# Mutating an antibody against an Smr domain-containing protein

The target is an Smr domain-containing protein from a marine sediment metagenome, and the sequence may be just one domain of it.

Target: MEKLDLHSISHMDARNETIRFIEANWKSGGSELEIITGYSLPMQKIVIKVLDEYELEWQIGDYLAVNKGFIRVTLP

The binder is an antibody Fv, numbered sequentially along each chain.

Starting design: VH: EVKLDETGGGLVQPGRPMKLSCVASGFTFNIGRVNWVRQSPEKGLEWVAQIENFGPDSETYYSDSVKGRFTISRDDSKSSVYLQMNNLRAEDMGIYYCTSRGSSFAYWGQGTLVTVSA VL: DVVMTQTPLSLPVSLGDQASISCRSSQSLVSSFGFNKLHWYLQKPGQSPKLLIYKASNRASGVPDRFSGSGSGTDFTLKISRVEAEDLGVYFCSQSLEYPITFGGGTKLEIK

In silico complex, binder last:
């Protein structure tokens, strides 16, 4: 599973890094991606706005929602 | 298989409240961003409300025709989204659908009929 | 609000014909990402709407390749290359660029 770590990335750069990450992995077909945002709501919103533009399935955190510091994405 | 199941519709007098429920099953993830869309012969399909997928702090959006009267909410532990409709009017009648995911409306429930009659 | 205008209102066809349905928006539907935020749905008799095409040209899962979407900006077209009985119903377009999300008035595809 490919992962993008945004912990040390500015909010402006996070949008572009997320776009680049999605496009680099788009051809994986049914693959899951992980985007590490930390618990920052502003960072999560930036990432989610990009994901919604691509109409991608996403979820904050894991199955048990114990760790909410990342967003899980499913490619078509 | 992903399924959305609306309940709570029925006959209501003008000015009275009604609460709709949307229960999701079959999702790998949670229900996601959810909208309510209504359909009537006079107005066709009409977007009503949206709730984002950020847990308890999720933002909400409303059409002008329902703002102040309707409240959308979610309970992800029950895979459910609700529409509290207060002060119902004749123009609110129609079939109410919940939809997910996002704004392209990939999944629709079967709808629940709301009839507003004096 | 973005106004969505569909033509024709009714489209009588014979089975096996090609069908073409138009959707026009009162303003451009191109997002800052360059996507057309225009979507197509089919509502069969007695059923809820179902997504056919999203972002103008992408077929939803399980949609046959006889359905294709095209267009950009304000003018969009849905084509059905060979109409089958299961394709009959009312077709709607929607835009998701701006709130409120708005729909076209529908095009009824029906047998001649």
């Amino acid at each position: 599973m490919e992962k993008l770590d945004l912990h040390s990335i500015s909010h402006m750069d996070a949008r572009n890094e997320t776009i680049r990450f999605i496009e680099a992995n788009w051809k994986s077909g049914g693959s899951e991606l992980e985007i590490i945002t930390g618990y920052s709501l502003p960072m999560q919103k930036i990432v989610i706005k990009v994901l919604d533009e691509y109409e991608l399935e996403w979820q904050i955190g894991d199955y048990l929602a114990v760790n909410k510091g990342f967003i899980r994405v499913t490619l078509p | 298989e992903v399924k959305l199941d609306e309940t709570g519709g029925g006959l209501v007098q003008p000015g009275r409240p009604m609460k709709l429920s949307c229960v999701a099953s079959g999702f790998t993830f949670n229900i996601g961003r959810v909208n309510w869309v209504r359909q009537s012969p006079e107005k066709g399909l009409e977007w009503v409300a949206q709730i984002e997928n950020f847990g308890p702090d999720s933002e909400t959006y409303y059409s002008d025709s329902v703002k102040g009267r309707f409240t959308i909410s979610r309970d992800d532990s029950k895979s459910s989204v609700y529409l509290q409709m207060n002060n119902l009017r004749a123009e609110d009648m129609g079939i109410y659908y919940c939809t997910s995911r996002g704004s392209s409306f990939a999944y629709w429930g079967q709808g629940t009929l709301v009839t507003v009659s004096a | 609000d973005v106004v969505m205008t569909q033509t024709p209102l009714s489209l009588p066809v014979s089975l096996g014909d090609q069908a073409s349905i138009s959707c026009r928006s009162s303003q451009s539907l191109v997002s800052s990402f360059g996507f057309n935020k225009l979507h197509w749905y089919l509502q069969k008799p007695g059923q809820s709407p179902k997504l056919l095409i999203y972002k103008a040209s992408n077929r939803a899962s399980g949609v046959p390749d006889r359905f294709s979407g095209s267009g950009s900006g304000t003018d969009f077209t849905l084509k059905i290359s060979r109409v089958e009985a299961e394709d009959l119903g009312v077709y709607f377009c929607s835009q998701s660029l701006e709130y409120p999300i708005t729909f076209g008035g529908g095009t009824k595809l029906e047998i001649k």

The site on the target runs from a helix bearing I48, D52, E53 and Y54, through a loop at E55 to E57, into a strand at W58 to I60. Target R15, I19 and P76 also contribute.

All structures and outcomes here are computed, not measured. Each mutant is made from the template, the best design so far, and compared with it.

## Light-chain F35 to Y

Problem: Does light-chain F to Y at position 35 improve predicted affinity?

Solution: No, predicted affinity drops sharply. In CDR-L1, F35 rests against target E53 and Y54, but the mutant cannot be placed reliably. The added hydroxyl may not fit there.

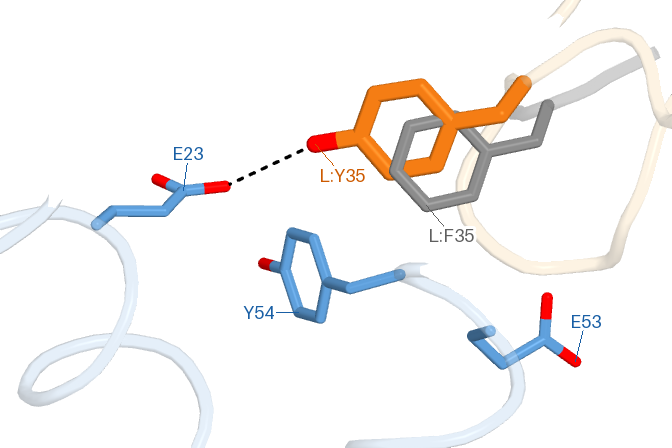
Light-chain F to Y at position 35 near target E23, E53 and Y54, with the old side chain gray, the new one orange and target residues blue. These views use one predicted model apiece and draw its polar contacts as dashes; the discussion ignores those that don't recur across predictions.

## Heavy-chain R33 to Y, light-chain F33 to G

Problem: Weaker or stronger: the binder with heavy-chain R to Y at position 33 and light-chain F to G at position 33?

Solution: Much weaker in the prediction, with no dependable pose. Heavy-chain R33 forms a salt bridge with target D52, and light-chain F33 nestles among target R15, I19, V50, E53 and Y54. Losing either the charge or the ring could be responsible.

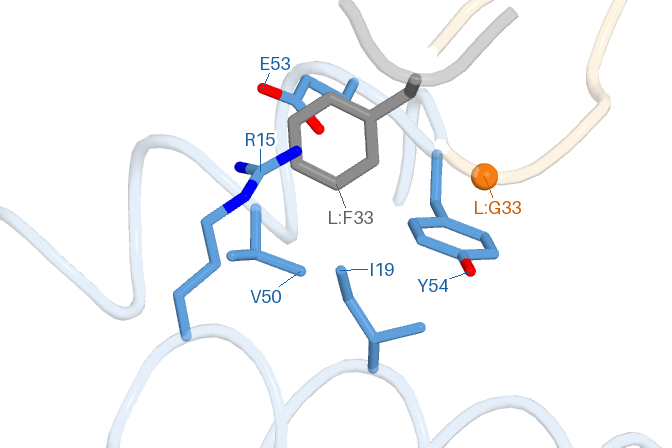
Light-chain F to G at position 33, with target R15, I19, V50, E53 and Y54.

## Heavy-chain E52 to R

Problem: Does heavy-chain E to R at position 52 compromise recognition of the target?

Solution: No, predicted recognition improves. In CDR-H2, E52 sits near the like charge of target D52, and arginine turns that likely repulsion into a salt bridge. Heavy-chain N30, G32 and R33 gain hydrogen bonds to the target backbone at I60, W58 and L56 respectively, though some contacts go, including light-chain K37's salt bridge to target E53. This mutant becomes the template.

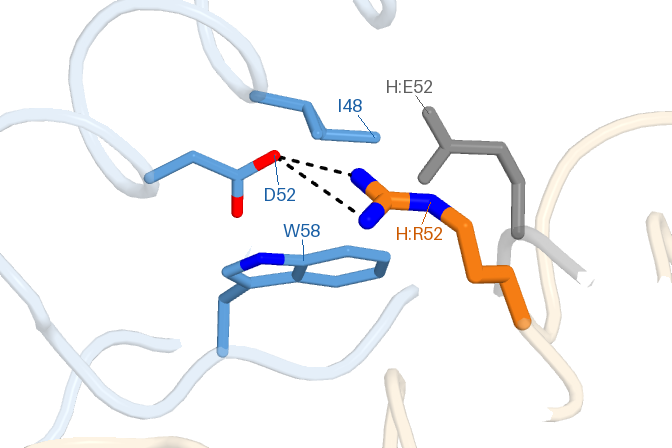
Heavy-chain E to R at position 52, with target I48, D52 and W58.

## Heavy-chain R33 to M

Problem: Does affinity benefit from heavy-chain R to M at position 33?

Solution: No, predicted affinity falls steeply, and no trustworthy pose emerges. In CDR-H1, R33 pairs with target D52, hydrogen-bonds to the L56 backbone and lies against W58. Methionine is also long, so the charged, hydrogen-bonding tip is probably what is missed.

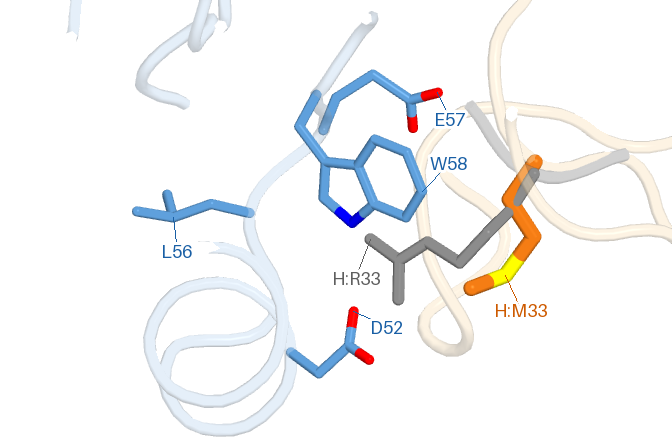
Heavy-chain R to M at position 33, overlaid on the template's pose, with target D52, L56, E57 and W58.

## Light-chain F33 to K

Problem: Weaker or stronger: the binder with light-chain F to K at position 33?

Solution: Far weaker, as modelled, with no settled placement. The pocket around this CDR-L1 residue includes target I19, V50 and Y54. It appears to suit a nonpolar ring, and lysine would also bring positive charge toward target R15.

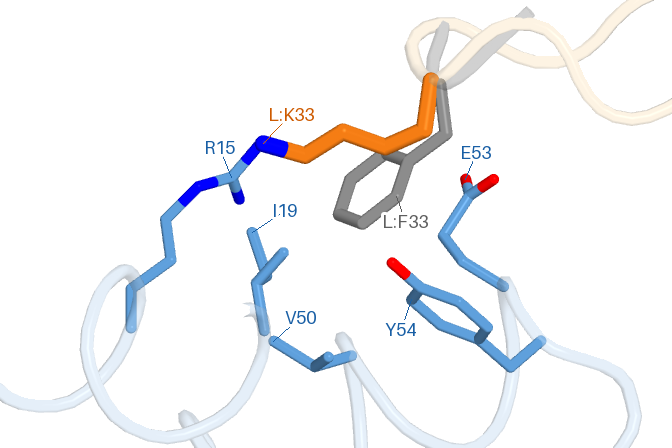
Light-chain F to K at position 33, overlaid on the template's pose, with target R15, I19, V50, E53 and Y54.

## Light-chain F35 to W

Problem: Does light-chain F to W at position 35 compromise recognition?

Solution: Yes, predicted recognition is compromised. Tryptophan touches target E53 and Y54 just as phenylalanine does, so the contacts do not explain the loss. Taken with tyrosine, it suggests a spot that dislikes added bulk or polarity.

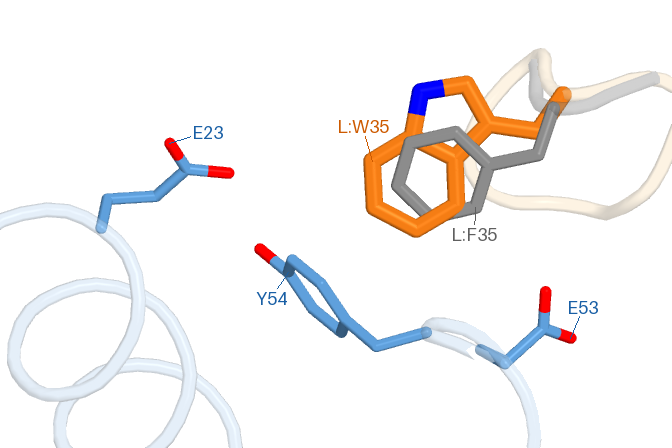
Light-chain F to W at position 35, with target E23, E53 and Y54.

## Heavy-chain I31 to L, light-chain Y99 to R

Problem: Do heavy-chain I to L at position 31 and light-chain Y to R at position 99 improve affinity?

Solution: No, computed affinity drops. Heavy-chain I31 grazes target E57, W58 and Q59, whereas L31 makes no lasting contact. Neither residue at light-chain 99, in CDR-L3, holds the target. The pose changes, but neither mutation can be singled out as the cause.

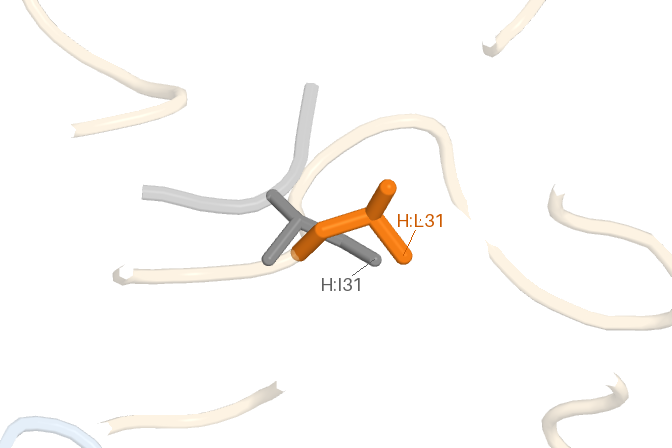
Heavy-chain I to L at position 31, with the template overlaid on the new pose and no target residue near enough to draw.

## Light-chain K37 to F

Problem: Weaker or stronger: the binder with light-chain K to F at position 37?

Solution: Weaker, by prediction. In CDR-L1, K37 hydrogen-bonds to the backbone of target D52 and E53 and forms a salt bridge with E55. Phenylalanine merely leans on target E53 and E55, apparently a poor substitute among so many oxygens.

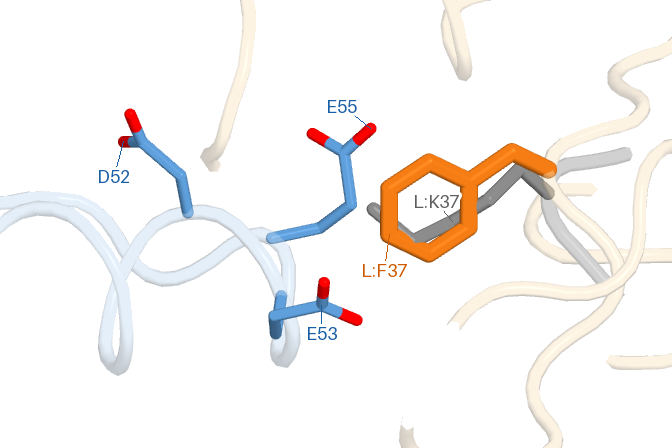
Light-chain K to F at position 37, with target D52, E53 and E55.

## Heavy-chain G32 to R

Problem: Does heavy-chain G to R at position 32 compromise recognition?

Solution: Yes, modelled recognition suffers. Arginine gains a salt bridge with target E57, but G32's backbone hydrogen bond to target W58 disappears, as does heavy-chain N30's to target I60. Glycine probably lets CDR-H1 lie close along the strand, which seems worth more than the new charge pair.

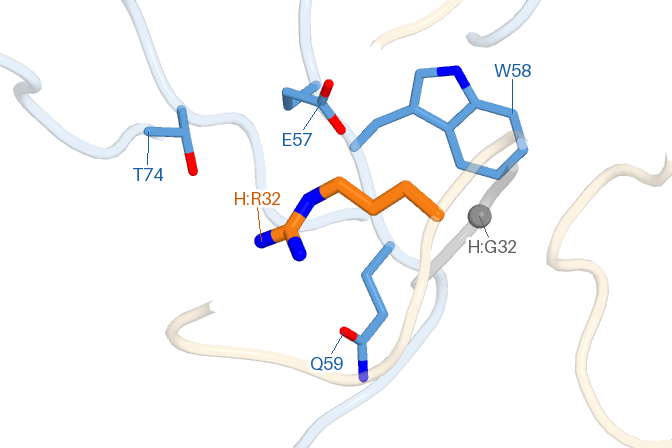
Heavy-chain G to R at position 32, with target E57, W58, Q59 and T74.

## Light-chain S31 to D

Problem: Does light-chain S to D at position 31 improve affinity?

Solution: No, expected affinity drops greatly, and the pose becomes uncertain. In CDR-L1, S31 hydrogen-bonds to target E53. Aspartate would replace that donor with a repelling negative charge.

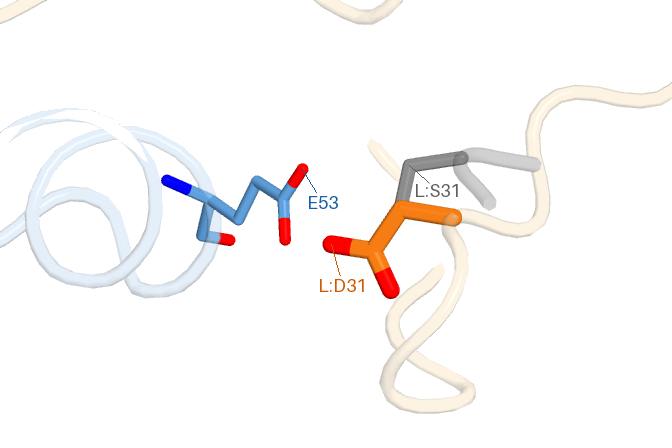
Light-chain S to D at position 31, with target E53.

## Heavy-chain S103 to Q

Problem: Weaker or stronger: the binder with heavy-chain S to Q at position 103?

Solution: Much weaker in the model, without a reliable pose. In CDR-H3, S103 only brushes target E55, too little to explain the loss. The longer side chain may lack room.

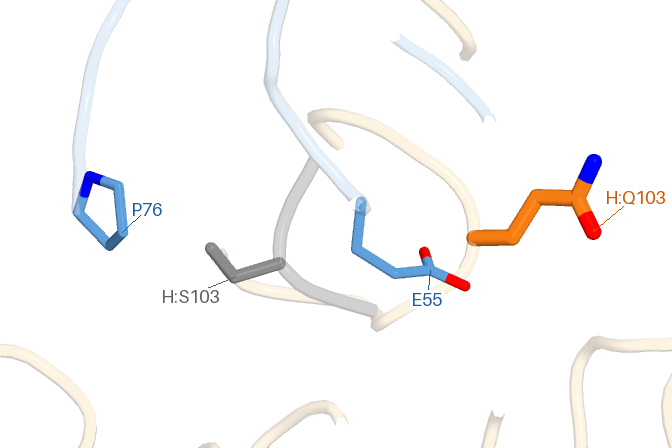
Heavy-chain S to Q at position 103, overlaid on the template's pose, with target E55 and P76.

## Heavy-chain R33 to T, light-chain F35 to Y

Problem: Do heavy-chain R to T at position 33 and light-chain F to Y at position 35 compromise recognition?

Solution: Yes, predicted recognition is badly compromised, with no convincing pose. Threonine cannot reproduce arginine's hold on target D52, L56 and W58. The tyrosine, beside target E53 and Y54, already fares poorly alone, so threonine's share is unknown.

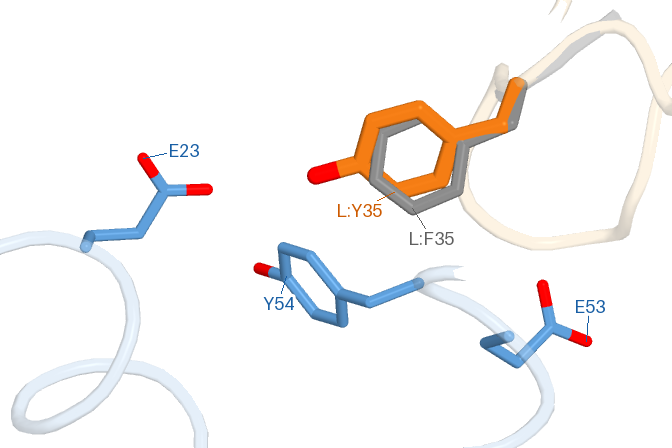
Light-chain F to Y at position 35, overlaid on the template's pose, with target E23, E53 and Y54.

## Heavy-chain I31 to L and F105 to K

Problem: Do heavy-chain I to L at position 31 and F to K at position 105 improve affinity?

Solution: Yes, predicted affinity improves. L31 skims target E57, W58 and Q59 as I31 does. In CDR-H3, F105 has no stable contact, but K105 reaches target E57 and T74. Heavy-chain S103 gains a hydrogen bond to target E57, and S104 meets target P76, while light-chain K37 stops packing against target E53. Lysine plausibly suits this acidic edge, though neither mutation is tested alone. Both enter the template.

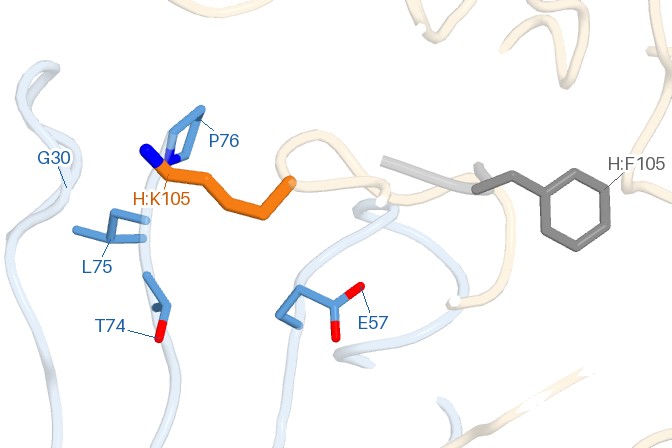
Heavy-chain F to K at position 105, with the previous template overlaid on the new pose, showing target G30, E57, T74, L75 and P76.

## Heavy-chain A106 to S

Problem: Weaker or stronger: the binder with heavy-chain A to S at position 106?

Solution: Stronger, as predicted. Neither residue stays in contact with the target, so the effect is probably indirect, through the shape of CDR-H3. Heavy-chain R101 gains a salt bridge with target E55, and heavy-chain N30 meets target Q59. Heavy-chain S103 moves its hydrogen bond to the backbone of target E57, while K105 leaves target T74. The template takes on this mutation.

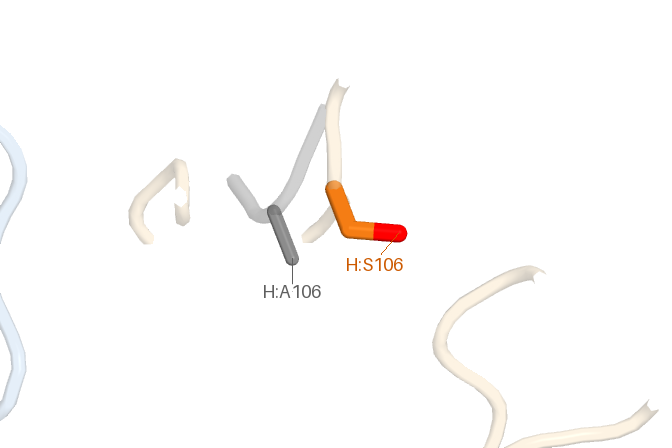
Heavy-chain A to S at position 106, with no target residue near enough to draw.

## Heavy-chain P56 to Y, light-chain N58 to D

Problem: Do heavy-chain P to Y at position 56 and light-chain N to D at position 58 compromise recognition?

Solution: Yes, computed recognition is severely compromised. Neither original residue grips the target, nor does the aspartate, and the tyrosine only grazes target K68. Yet heavy-chain R33 loses target L56 and W58, and light-chain K37 no longer packs against target E55. This mutant cannot separate the two effects.

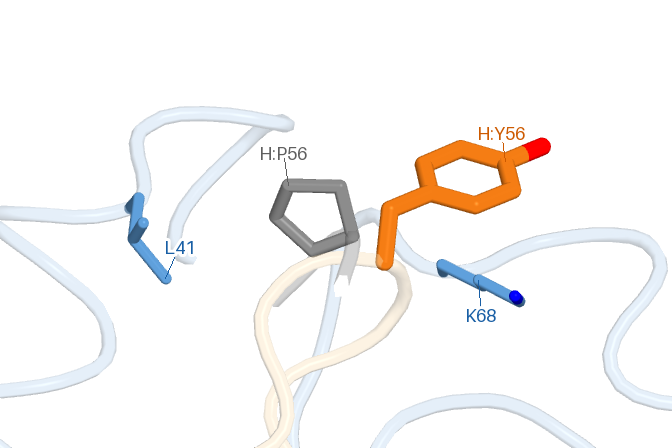
Heavy-chain P to Y at position 56, with target L41 and K68.

## Heavy-chain F27 to I and R101 to K

Problem: Do heavy-chain F to I at position 27 and R to K at position 101 improve affinity?

Solution: No, predicted affinity drops. Lysine keeps arginine's salt bridge to target E55, and isoleucine lightly touches target Y63 where phenylalanine has no regular partner. These contacts do not reveal which mutation costs, or why.

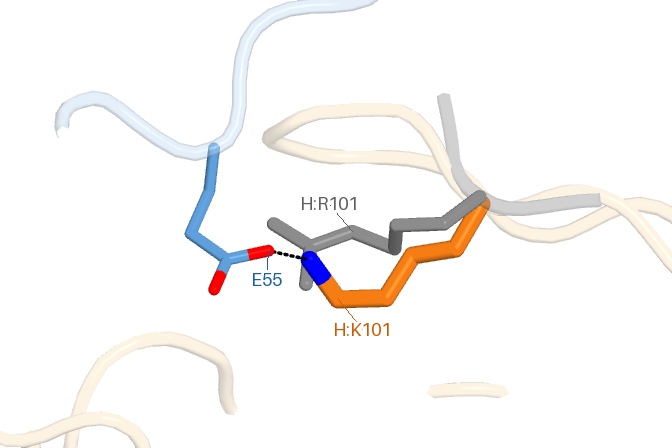
Heavy-chain R to K at position 101, with target E55.

## Heavy-chain P56 to Y

Problem: Weaker or stronger: the binder with only heavy-chain P to Y at position 56?

Solution: Far weaker in the prediction. Unlike proline, tyrosine contacts target I48 and hydrogen-bonds to target D52. However, heavy-chain G32 loses its bond to target W58, and R33 again loses target L56 and W58. This mutation is enough to do the harm, perhaps because proline holds CDR-H2 in a shape that lets CDR-H1 settle.

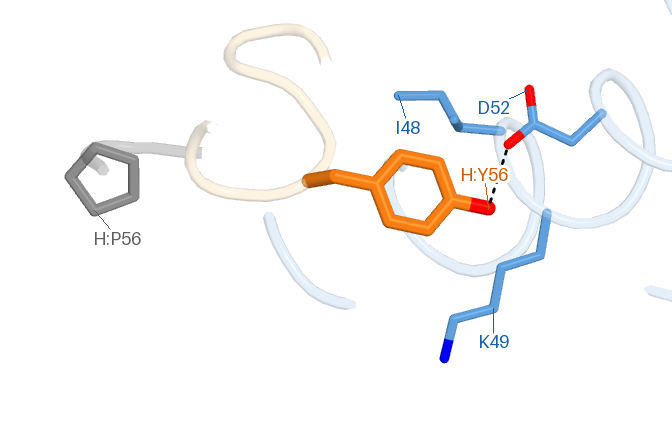
Heavy-chain P to Y at position 56, with the template overlaid on the new pose, showing target I48, K49 and D52.

## What the target wants

The best design carries four heavy-chain mutations: I to L at position 31, E to R at 52, F to K at 105 and A to S at 106. It is predicted to bind far better than the starting design, with moderate confidence in its interface.

Final design: VH: EVKLDETGGGLVQPGRPMKLSCVASGFTFNLGRVNWVRQSPEKGLEWVAQIRNFGPDSETYYSDSVKGRFTISRDDSKSSVYLQMNNLRAEDMGIYYCTSRGSSKSYWGQGTLVTVSA VL: DVVMTQTPLSLPVSLGDQASISCRSSQSLVSSFGFNKLHWYLQKPGQSPKLLIYKASNRASGVPDRFSGSGSGTDFTLKISRVEAEDLGVYFCSQSLEYPITFGGGTKLEIK

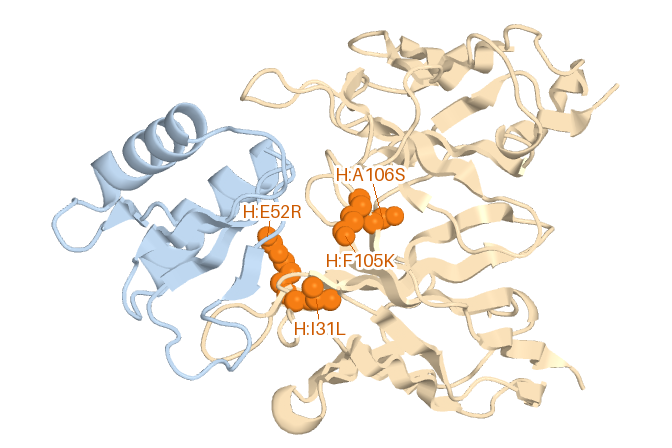
The final complex, with the target pale blue, the binder pale orange and the mutated side chains as orange spheres.

The predictions favor positive charges and hydrogen-bond donors facing the target's acids. Heavy-chain R33 and R52 serve target D52, light-chain S31 serves target E53, and light-chain K37 and heavy-chain R101 serve target E55.

They also favor phenylalanine at light-chain 33, in the pocket of target I19, V50 and Y54, and at light-chain 35, beside target E53 and Y54. Heavy-chain F54 covers target Q44, K45 and I48, though it is never varied. In the heavy-chain loops, the preferred residues are G32 against the target strand, P56 in CDR-H2, and small serines at 103 and 106.

The models argue against acids facing target D52 or E53, against stripping the charge from heavy-chain R33 or light-chain K37, and against enlarging light-chain F35. New side-chain contacts also look like a poor trade when they cost backbone hydrogen bonds around target W58.